Fitting a minibinder to an OTU domain-containing protein

How does a small protein cover a surface that is mostly oily but edged with charge? The site on this target, an OTU domain-containing protein from Theileria annulata, consists of a phenylalanine-rich helix and nearby loops bearing proline, tyrosine and leucine, with acidic side chains among them. All structures and binding effects described here are computed predictions, and none has been measured.

The target sequence is MNFYKDEQIFLIFIFNFFVEVDVGKQEYEQLQDKLKELGLKIHDIQPDGNCLFKSIEHQLKYYSENGYNLPKYNYMELRRLIVDHLKSNQNEYESFLAVNNTSDSPSINYLTYCENMLKDGEWGSELEIIVLTKLLNCNIKIHNSYNTIEYNSPNNSGATLNISYHKHQYLLGEHYNSIIPI

The 92-residue helical minibinder starts as MSNFSEDYNPEMQKVIKKLAKAVREYVEEEIKSGKLSEDFSPKEAVKFMKKKLKELIDELDDEELVKELEEILKDPEKLQEFLVAVFMELAK

Predicted structure:
């Protein structure tokens, strides 16, 4: 009977769980410190599967209230705008989904992808960020604990929206937050 | 090391202990069968615990306790704190 070995494996399993929780805390604190040096802070967004779109909604509200000519779309209106654009431009974006899909199965049907993206709680991805820079005529800067990625509008927009990406903040998945000045 | 289960009322502590027992049994079965994935992640553990918590809620007839647990299930931050308390109970 290998009861002693089974207990050791079990204890390693417990330890690894707590390590993963600590990684998420360290990631958040490192990003918070990085942003503080830039005069910025995280505004936490509800982790409900809508976090990308709610982060953009919060950014649009912030800039609109601070004198920028940006629309005040809510998160479901953002989904609708994106999906309408994707449906109207299938030839442009269909191959992007194939490239961004890591599954070896046939790519998700493009129209099925669009219908799923309209659902409350469906996670957004890089494609939706790229489309939003076009639709909103804005840049979107994504901050994480170790780098920053910027998606630029086709035009010279005056606004750059700031959101954060968190791989480990929540155990159930990736997360986005909004970023505002201190 | 703090003991997160003591941060909950006694009825919630009973749920934490039941869930901890269920998780231990699940993990022991995976070890025995050799099915423990080399890619086993906190996400898989969270999925199992969330499913098991829903099953436990269906067995409860305490309206206030059910309401508290359903609020935890709806809020991923509260759920993560609750599951940390479950894992602290496992470590005992």
């Amino acid at each position: 009977m290998n009861f002693y070995k089974d207990e050791q494996i079990f204890l390693i399993f417990i330890f690894n769980f707590f390590v993963e929780v600590d990684v998420g805390k360290q990631e958040y604190e490192q990003l918070q410190d990085k942003l503080k040096e830039l005069g910025l802070k995280i505004h936490d967004i509800q982790p409900d599967g809508n976090c990308l779109f709610k982060s953009i909604e919060h950014q649009l509200k912030y800039y609109s209230e601070n004198g920028y000519n940006l629309p005040k779309y809510n998160y479901m209106e953002l989904r609708r705008l994106i999906v309408d654009h994707l449906k109207s431009n299938q030839n442009e974006y269909e191959s992007f989904l194939a490239v961004n899909n890591t599954s070896d199965s046939p790519s998700i049907n493009y129209l099925t992808y669009c219908e799923n993206m309209l659902k409350d709680g469906e996670w957004g991805s890089e494609l939706e960020i790229i489309v939003l820079t076009k639709l909103l005529n804005c840049n979107i800067k994504i901050h994480n604990s170790y780098n920053t990625i910027e998606y630029n509008s086709p035009n010279n927009s005056g606004a750059t929206l700031n959101i954060s990406y968190h791989k480990h903040q929540y155990l159930l998945g990736e997360h986005y937050n909004s970023i505002i000045p201190i | 090391m703090s003991n997160f289960s003591e941060d909950y009322n006694p009825e919630m502590q009973k749920v934490i202990k039941k869930l901890a027992k269920a998780v231990r049994e699940y993990v022991e079965e995976e070890i025995k069968s050799g099915k423990l994935s080399e890619d086993f992640s906190p996400k898989e553990a969270v999925k199992f615990m969330k499913k098991k918590l829903k099953e436990l809620i269906d067995e409860l007839d305490d309206e206030e306790l059910v309401k508290e647990l359903e609020e935890i299930l709806k809020d991923p931050e509260k759920l993560q704190e609750f599951l940390v308390a479950v894992f602290m109970e496992l470590a005992k």

Every replacement is in the binder, and each variant is compared with the parent sequence, meaning the best design up to that point.

Imagine a variant that differs from the start only by p.Pro42Val and p.Pro76Ala. How would its affinity compare? It is predicted to be higher, and this variant becomes the parent sequence. Binder position 42, in helix 2, still rests against target Phe17, and position 76, in helix 4, against target Pro47 and Tyr170. These contacts do not explain the gain, though removing prolines may let the helices settle more comfortably.

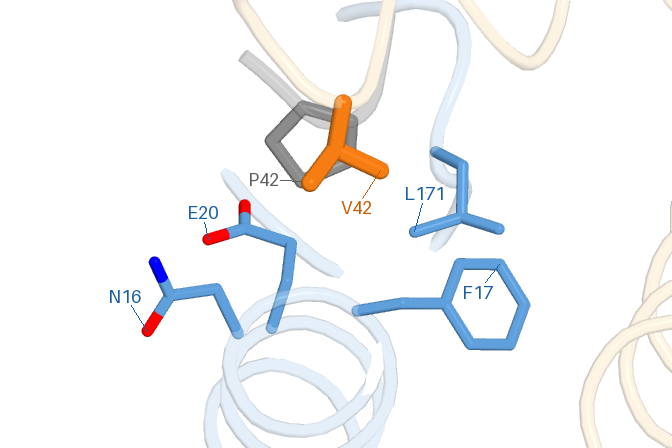
The p.Pro42Val replacement, with the old side chain gray, the new one orange, and target Asn16, Phe17, Glu20 and Leu171 blue. Throughout, dashed lines are the polar contacts of just the one model drawn; the text follows the consensus of the predictions, so the two can differ.

Could p.Ala76Gly with p.Leu79Phe, both in helix 4, give a tighter hold? No, the predicted hold stays similar, and the parent sequence stands. Without its methyl group, binder residue 76 only grazes target Pro47 and Tyr170, while Phe79 just reaches target Leu172 where leucine has no lasting partner. A small loss and a small gain may cancel.

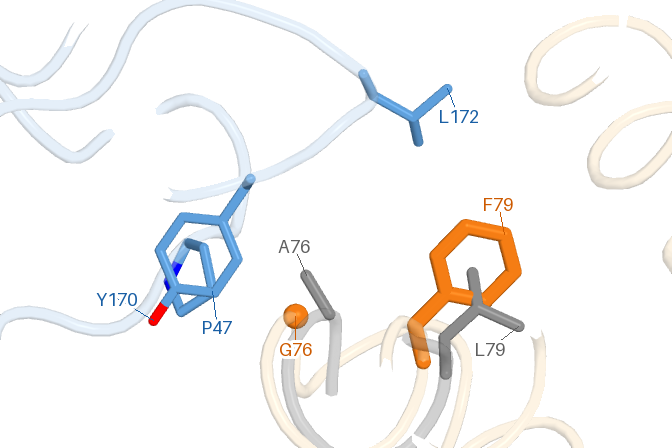
The p.Ala76Gly and p.Leu79Phe replacements with target Pro47, Tyr170 and Leu172.

What affinity change is expected from p.Val27Asp with p.Gln80Glu? A decrease, so neither is kept. In binder helix 1, Val27 lies against target Phe10 and Phe13, which aspartate only brushes. Glu80, in helix 4, preserves glutamine's hydrogen bond to the backbone of target Leu171. A carboxylate beside aromatic rings therefore seems the likelier cost, although the two replacements are not separated.

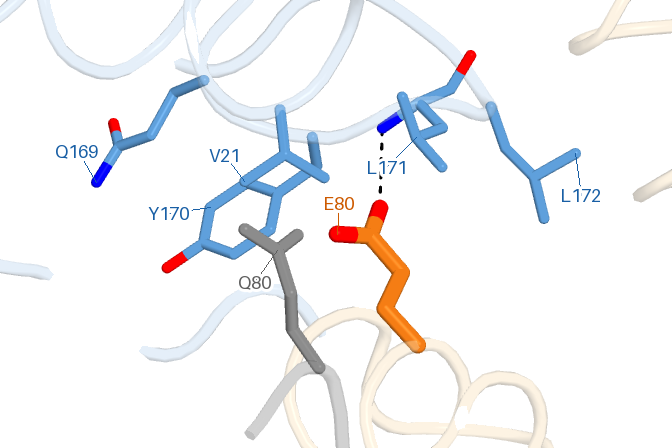
The p.Gln80Glu replacement with target Val21, Gln169, Tyr170, Leu171 and Leu172.

Suppose the parent sequence receives p.Gln80Phe and p.Leu90Val in helix 4. How would affinity compare? It is predicted to be far lower, and both are dropped. No reliable bound arrangement emerges, so the new contacts are unknown. Phenylalanine's side chain cannot make the hydrogen bond from binder Gln80 to target Leu171, and valine has less reach than Leu90 toward target Phe10 and Ile14. Either could contribute.

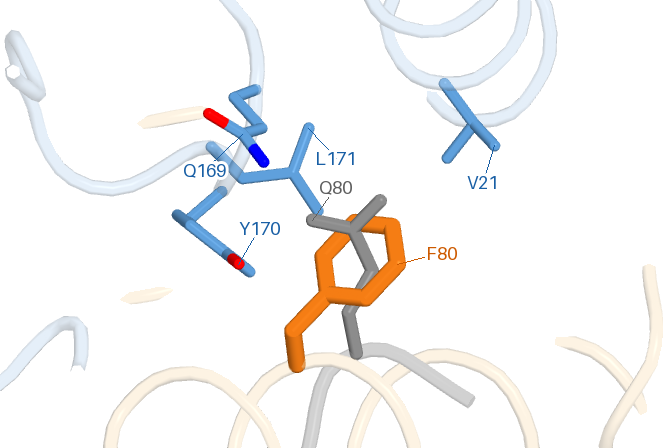
The p.Gln80Phe replacement with target Val21, Gln169, Tyr170 and Leu171.

Could p.Val46Tyr and p.Ala76Asn strengthen the hold? No, the modelled hold is looser, and the variant is set aside. Tyr46, in binder helix 2, meets target Leu171 and Leu172 just as valine does. Binder Asn76 hydrogen bonds to the backbone of target Pro47 but gives up alanine's contact with Tyr170. Larger, more polar side chains may suit these nonpolar loop residues less well.

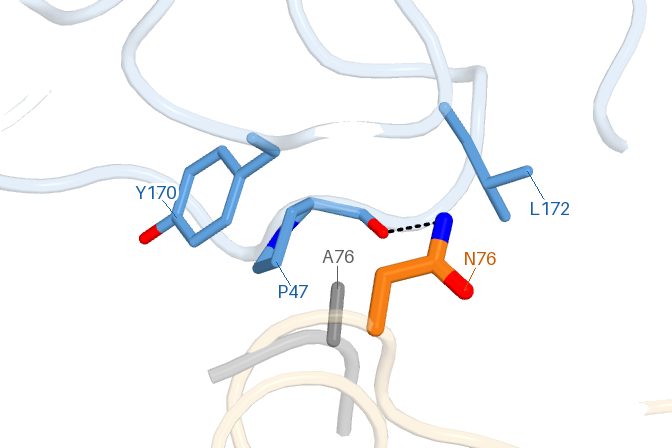
The p.Ala76Asn replacement with target Pro47, Tyr170 and Leu172.

What is the expected affinity change for p.Val27Gln with p.Leu90His? A large decrease, leaving the parent sequence in place. Binder Val27 and Leu90 together cover target Phe10, Phe13 and Ile14, whereas the variant cannot be placed on the target with any certainty. Polar groups are costly to bury without hydrogen-bond partners, which plausibly matters at both positions.

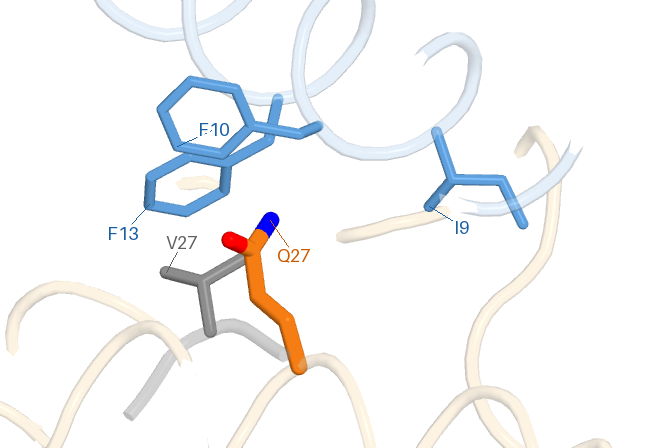
The p.Val27Gln replacement with target Ile9, Phe10 and Phe13.

Picture a variant with p.Ser37Leu and p.Phe87Met. Where would its affinity stand? Higher, by prediction, and both replacements carry forward. In a binder loop, Ser37 has no consistent partner, but leucine reaches target Ile9 and Ile12. In helix 4, Met87 retains phenylalanine's contacts with target Phe13, Phe17 and Phe18 while losing Ile14. The benefit may come from wider nonpolar coverage, from a flexible chain fitting among the rings, or from both.

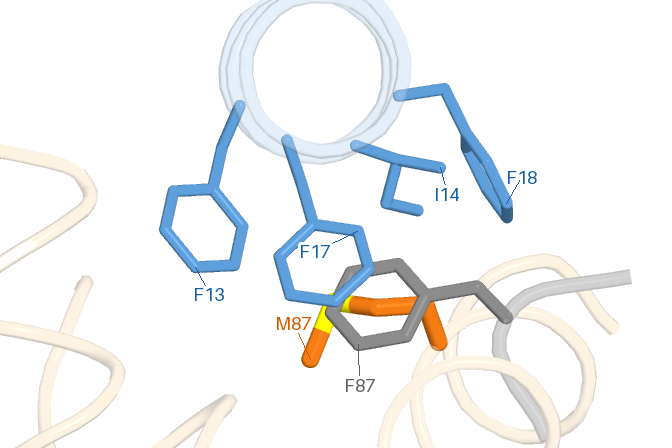
The p.Phe87Met replacement with target Phe13, Ile14, Phe17 and Phe18.

Might p.Glu28Asp and p.Met87Ile tighten the grip? No, the computed grip is much the same, and neither is adopted. Shortening binder Glu28 in helix 1 removes its contact with target Phe10. Ile87 keeps methionine's aromatic neighbours and adds target Ile14. Position 87 appears to accept more than one aliphatic shape, unless the two effects offset each other.

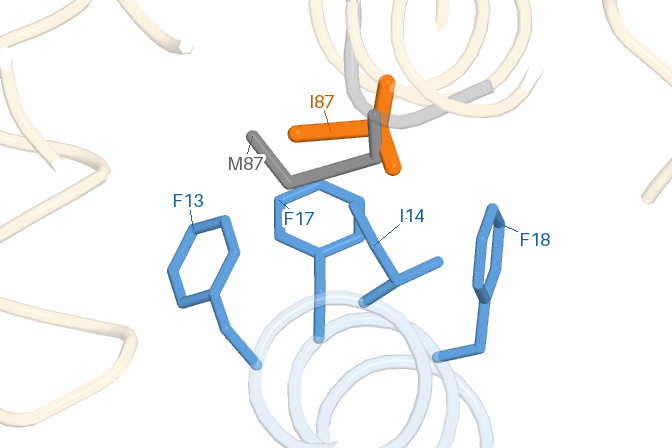
The p.Met87Ile replacement with target Phe13, Ile14, Phe17 and Phe18.

What should p.Lys43Trp, p.Leu79Arg and p.Leu90Trp do to affinity? A steep decrease is predicted, and the variant is discarded. In binder helix 2, Lys43 only skims target Leu171, while Trp43 settles on Leu172. Binder Arg79 largely loses leucine's contact with that same Leu172, and Trp90 meets target Phe10 and Phe13 instead of Phe13 and Ile14. Charge beside the target's leucines or excess bulk could be responsible, since binder Met49 and Leu83 also part from target Phe17.

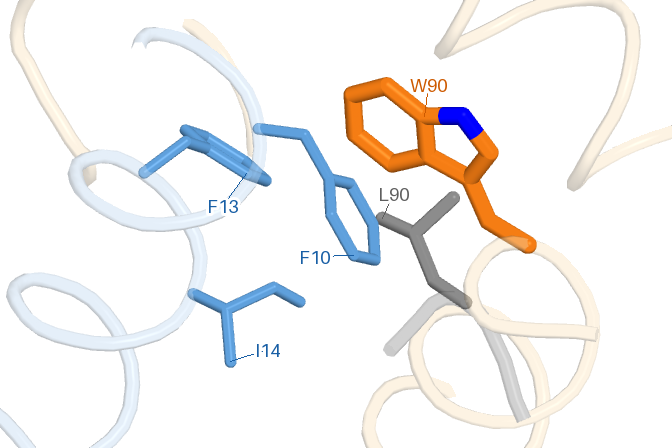
The p.Leu90Trp replacement with target Phe10, Phe13 and Ile14.

Imagine changing only p.Val42Arg and p.Lys74Glu. How would affinity compare? It is modelled as far lower, so the parent sequence stays. Binder Arg42 forms a salt bridge with target Glu20 but forfeits valine's fit against Asn16, Phe17 and Glu20. In helix 3, Glu74 loses lysine's faint contact with target Pro47 and Asp48, perhaps repelled by the aspartate. The new ion pair apparently cannot repay these losses.

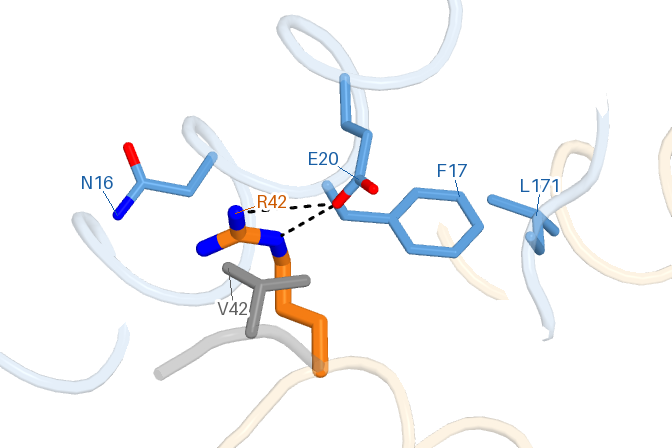
The p.Val42Arg replacement with target Asn16, Phe17, Glu20 and Leu171.

Could p.Glu63Pro and p.Glu71Lys give a firmer hold? No, the predicted hold is similar, and they are not retained. Both positions lie in binder helix 3 and have no persistent target contact before or after, which probably explains why even a proline and a charge reversal matter so little.

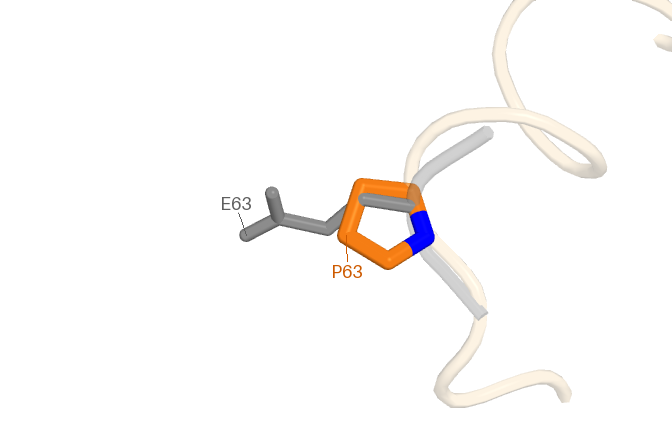
The p.Glu63Pro replacement, with no target residue near enough to draw.

What affinity change is expected for p.Arg24Tyr, p.Lys43Glu and p.Leu90Val together? None to speak of, and the parent sequence is unchanged. In binder helix 1, Tyr24 loses arginine's salt bridge to target Glu7 but stays against Phe10. Glu43 sheds a marginal contact with target Leu171, and Val90 keeps target Ile14 while leaving Phe13. Tolerance of Val90 here points toward Phe80 as the problem in their earlier pairing, although the surrounding sequence differs.

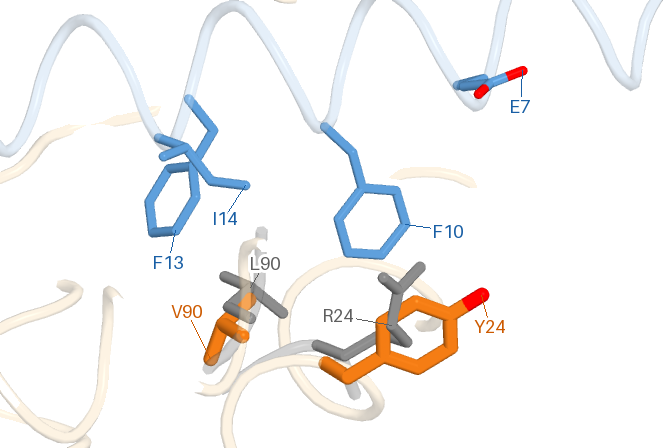
The p.Leu90Val and p.Arg24Tyr replacements with target Glu7, Phe10, Phe13 and Ile14.

Consider a variant with p.Arg24Gln and p.Val42Thr. How would its affinity compare? It is predicted to be comparable, and neither replacement is taken up. Binder position 24 again keeps target Phe10 without bridging to Glu7, suggesting that this salt bridge is dispensable. Thr42 loses target Asn16 but stays against Phe17 and Glu20, probably because threonine shares valine's compact, branched shape.

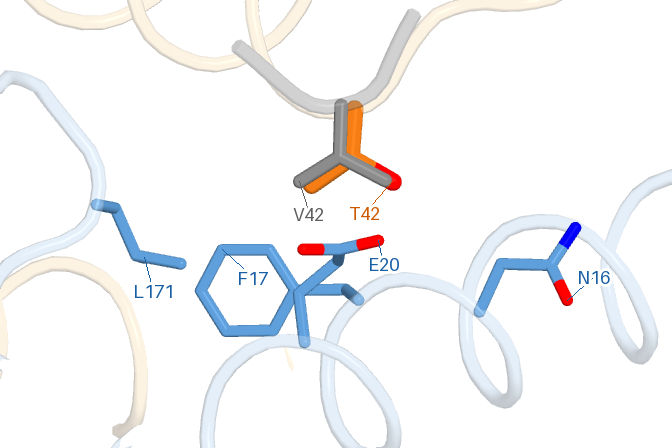
The p.Val42Thr replacement with target Asn16, Phe17, Glu20 and Leu171.

Could p.Val84Phe and p.Met87Trp, both in helix 4, tighten the hold? No, the computed hold is far looser, and both are rejected. Binder Phe84 touches target Phe17 and Phe18 as valine does, but Trp87 exchanges target Phe13 and Phe18 for Ile14, keeping Phe17. Binder Val23 and Ala45 also lose target Phe13. The large rings may wedge the surfaces apart.

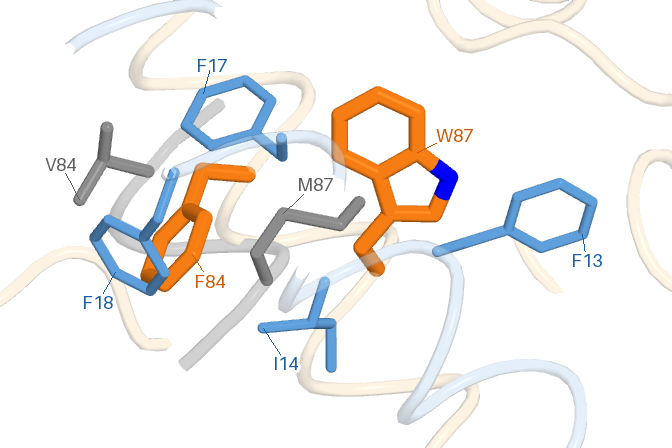
The p.Met87Trp and p.Val84Phe replacements with target Phe13, Ile14, Phe17 and Phe18.

What is the expected affinity change for p.Leu79Phe, p.Leu83Ala and p.Val84Ser? An increase, and all three enter the parent sequence. Along binder helix 4, Phe79 maintains contact with target Leu172 and Ala83 with target Phe17, while Ser84 keeps target Phe18 but releases Phe17. With no new partners, the contacts alone do not explain the gain. Smaller side chains may give the target's rings room, but no single replacement can take the credit.

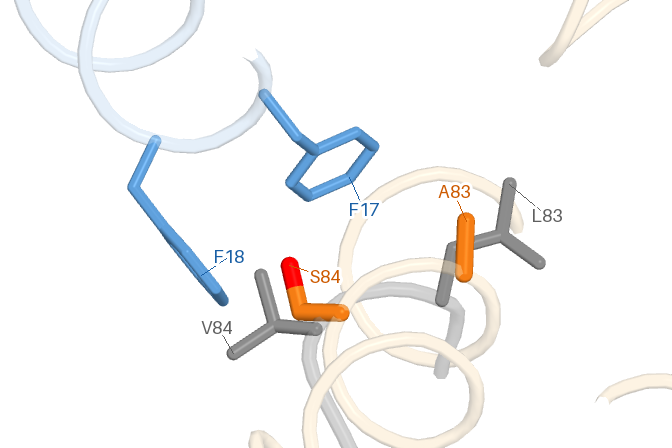
The p.Val84Ser and p.Leu83Ala replacements with target Phe17 and Phe18.

Suppose helix 4 now receives p.Glu77Leu and p.Gln80His. How would affinity compare? It is predicted to be far lower, so neither is kept. Binder Leu77 hardly reaches target Tyr170, on which glutamate rests. His80 touches target Val21 and Leu171 but lacks glutamine's hydrogen bond to the Leu171 backbone. Losing that bond is a plausible cost, consistent with the Phe80 variant.

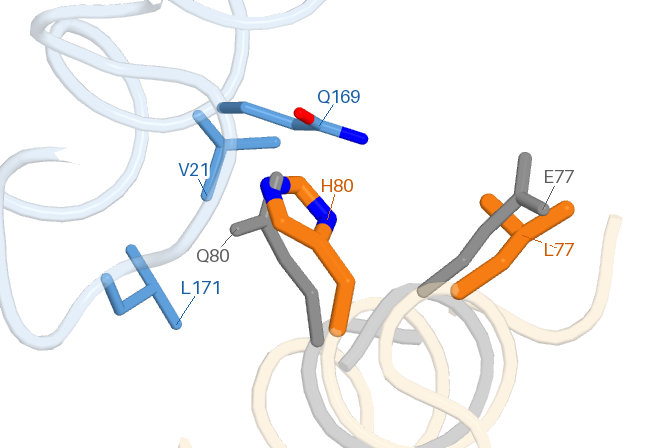
The p.Gln80His and p.Glu77Leu replacements with target Val21, Gln169 and Leu171, the old binder overlaid on the new pose.

Could p.Leu37Thr and p.Ser84Val improve the grip? No, the modelled grip is looser, and the parent sequence stands. Binder Leu37 by now lies against target Tyr4 and Ile12, whereas threonine merely brushes Ile9. Val84 contacts target Phe17 instead of Phe18, and binder Ala83 loses Phe17. Reduced coverage by the loop, renewed crowding in helix 4, or both may account for the decline.

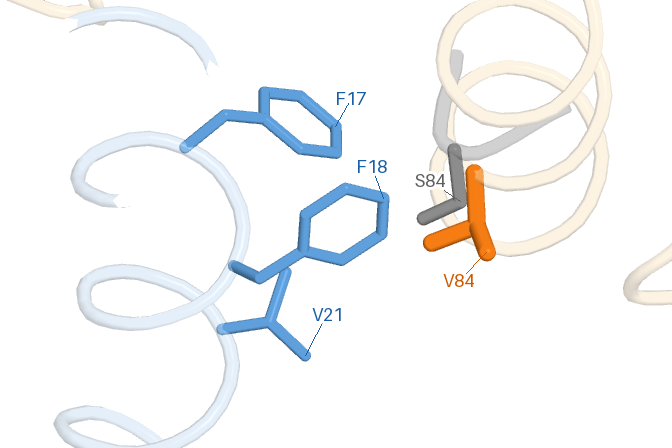
The p.Ser84Val replacement with target Phe17, Phe18 and Val21.

The best design overall carries p.Ser37Leu, p.Pro42Val, p.Pro76Ala, p.Leu79Phe, p.Leu83Ala, p.Val84Ser and p.Phe87Met. It is predicted to bind far better than the start, with a confidently modelled interface.

Its sequence is MSNFSEDYNPEMQKVIKKLAKAVREYVEEEIKSGKLLEDFSVKEAVKFMKKKLKELIDELDDEELVKELEEILKDAEKFQEFASAVMMELAK

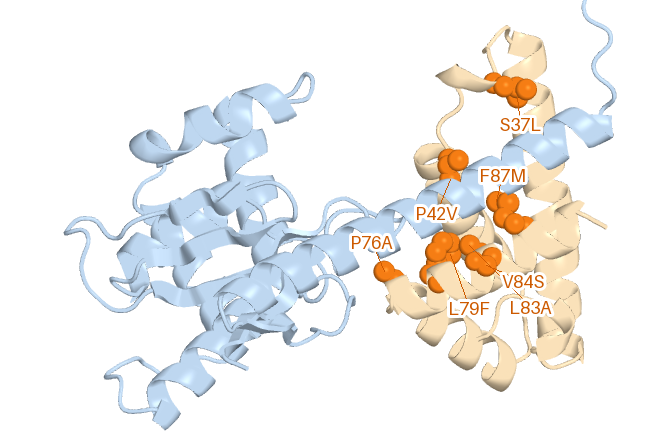
The whole final complex, with the target pale blue, the binder pale orange and the side chains that differ from the start as orange spheres.

What, then, does this target want from a binder? The predictions favor moderately sized nonpolar side chains along its aromatic helix: binder Val27 against target Phe10 and Phe13, methionine or isoleucine at 87 among target Phe13, Phe17 and Phe18, and leucine or valine at 90 beside target Ile14. They also favor binder Leu37 near target Ile12, compact valine or threonine at 42 against target Phe17, and small residues at 83 and 84, at least alongside Phe79.

At the target's loops, the favored arrangement has binder Ala76 against target Pro47 and Tyr170, binder Val46 and Phe79 against target Leu172, and binder Gln80 hydrogen bonded to the backbone of target Leu171. Salt bridges appear to count for less than a close fit. Because the replacements come in groups, each of these preferences is an inference, but the predictions argue against polar or charged residues at 27, arginine at 42 or 79, rings in place of Gln80, and added aromatic bulk at 84, 87 or 90.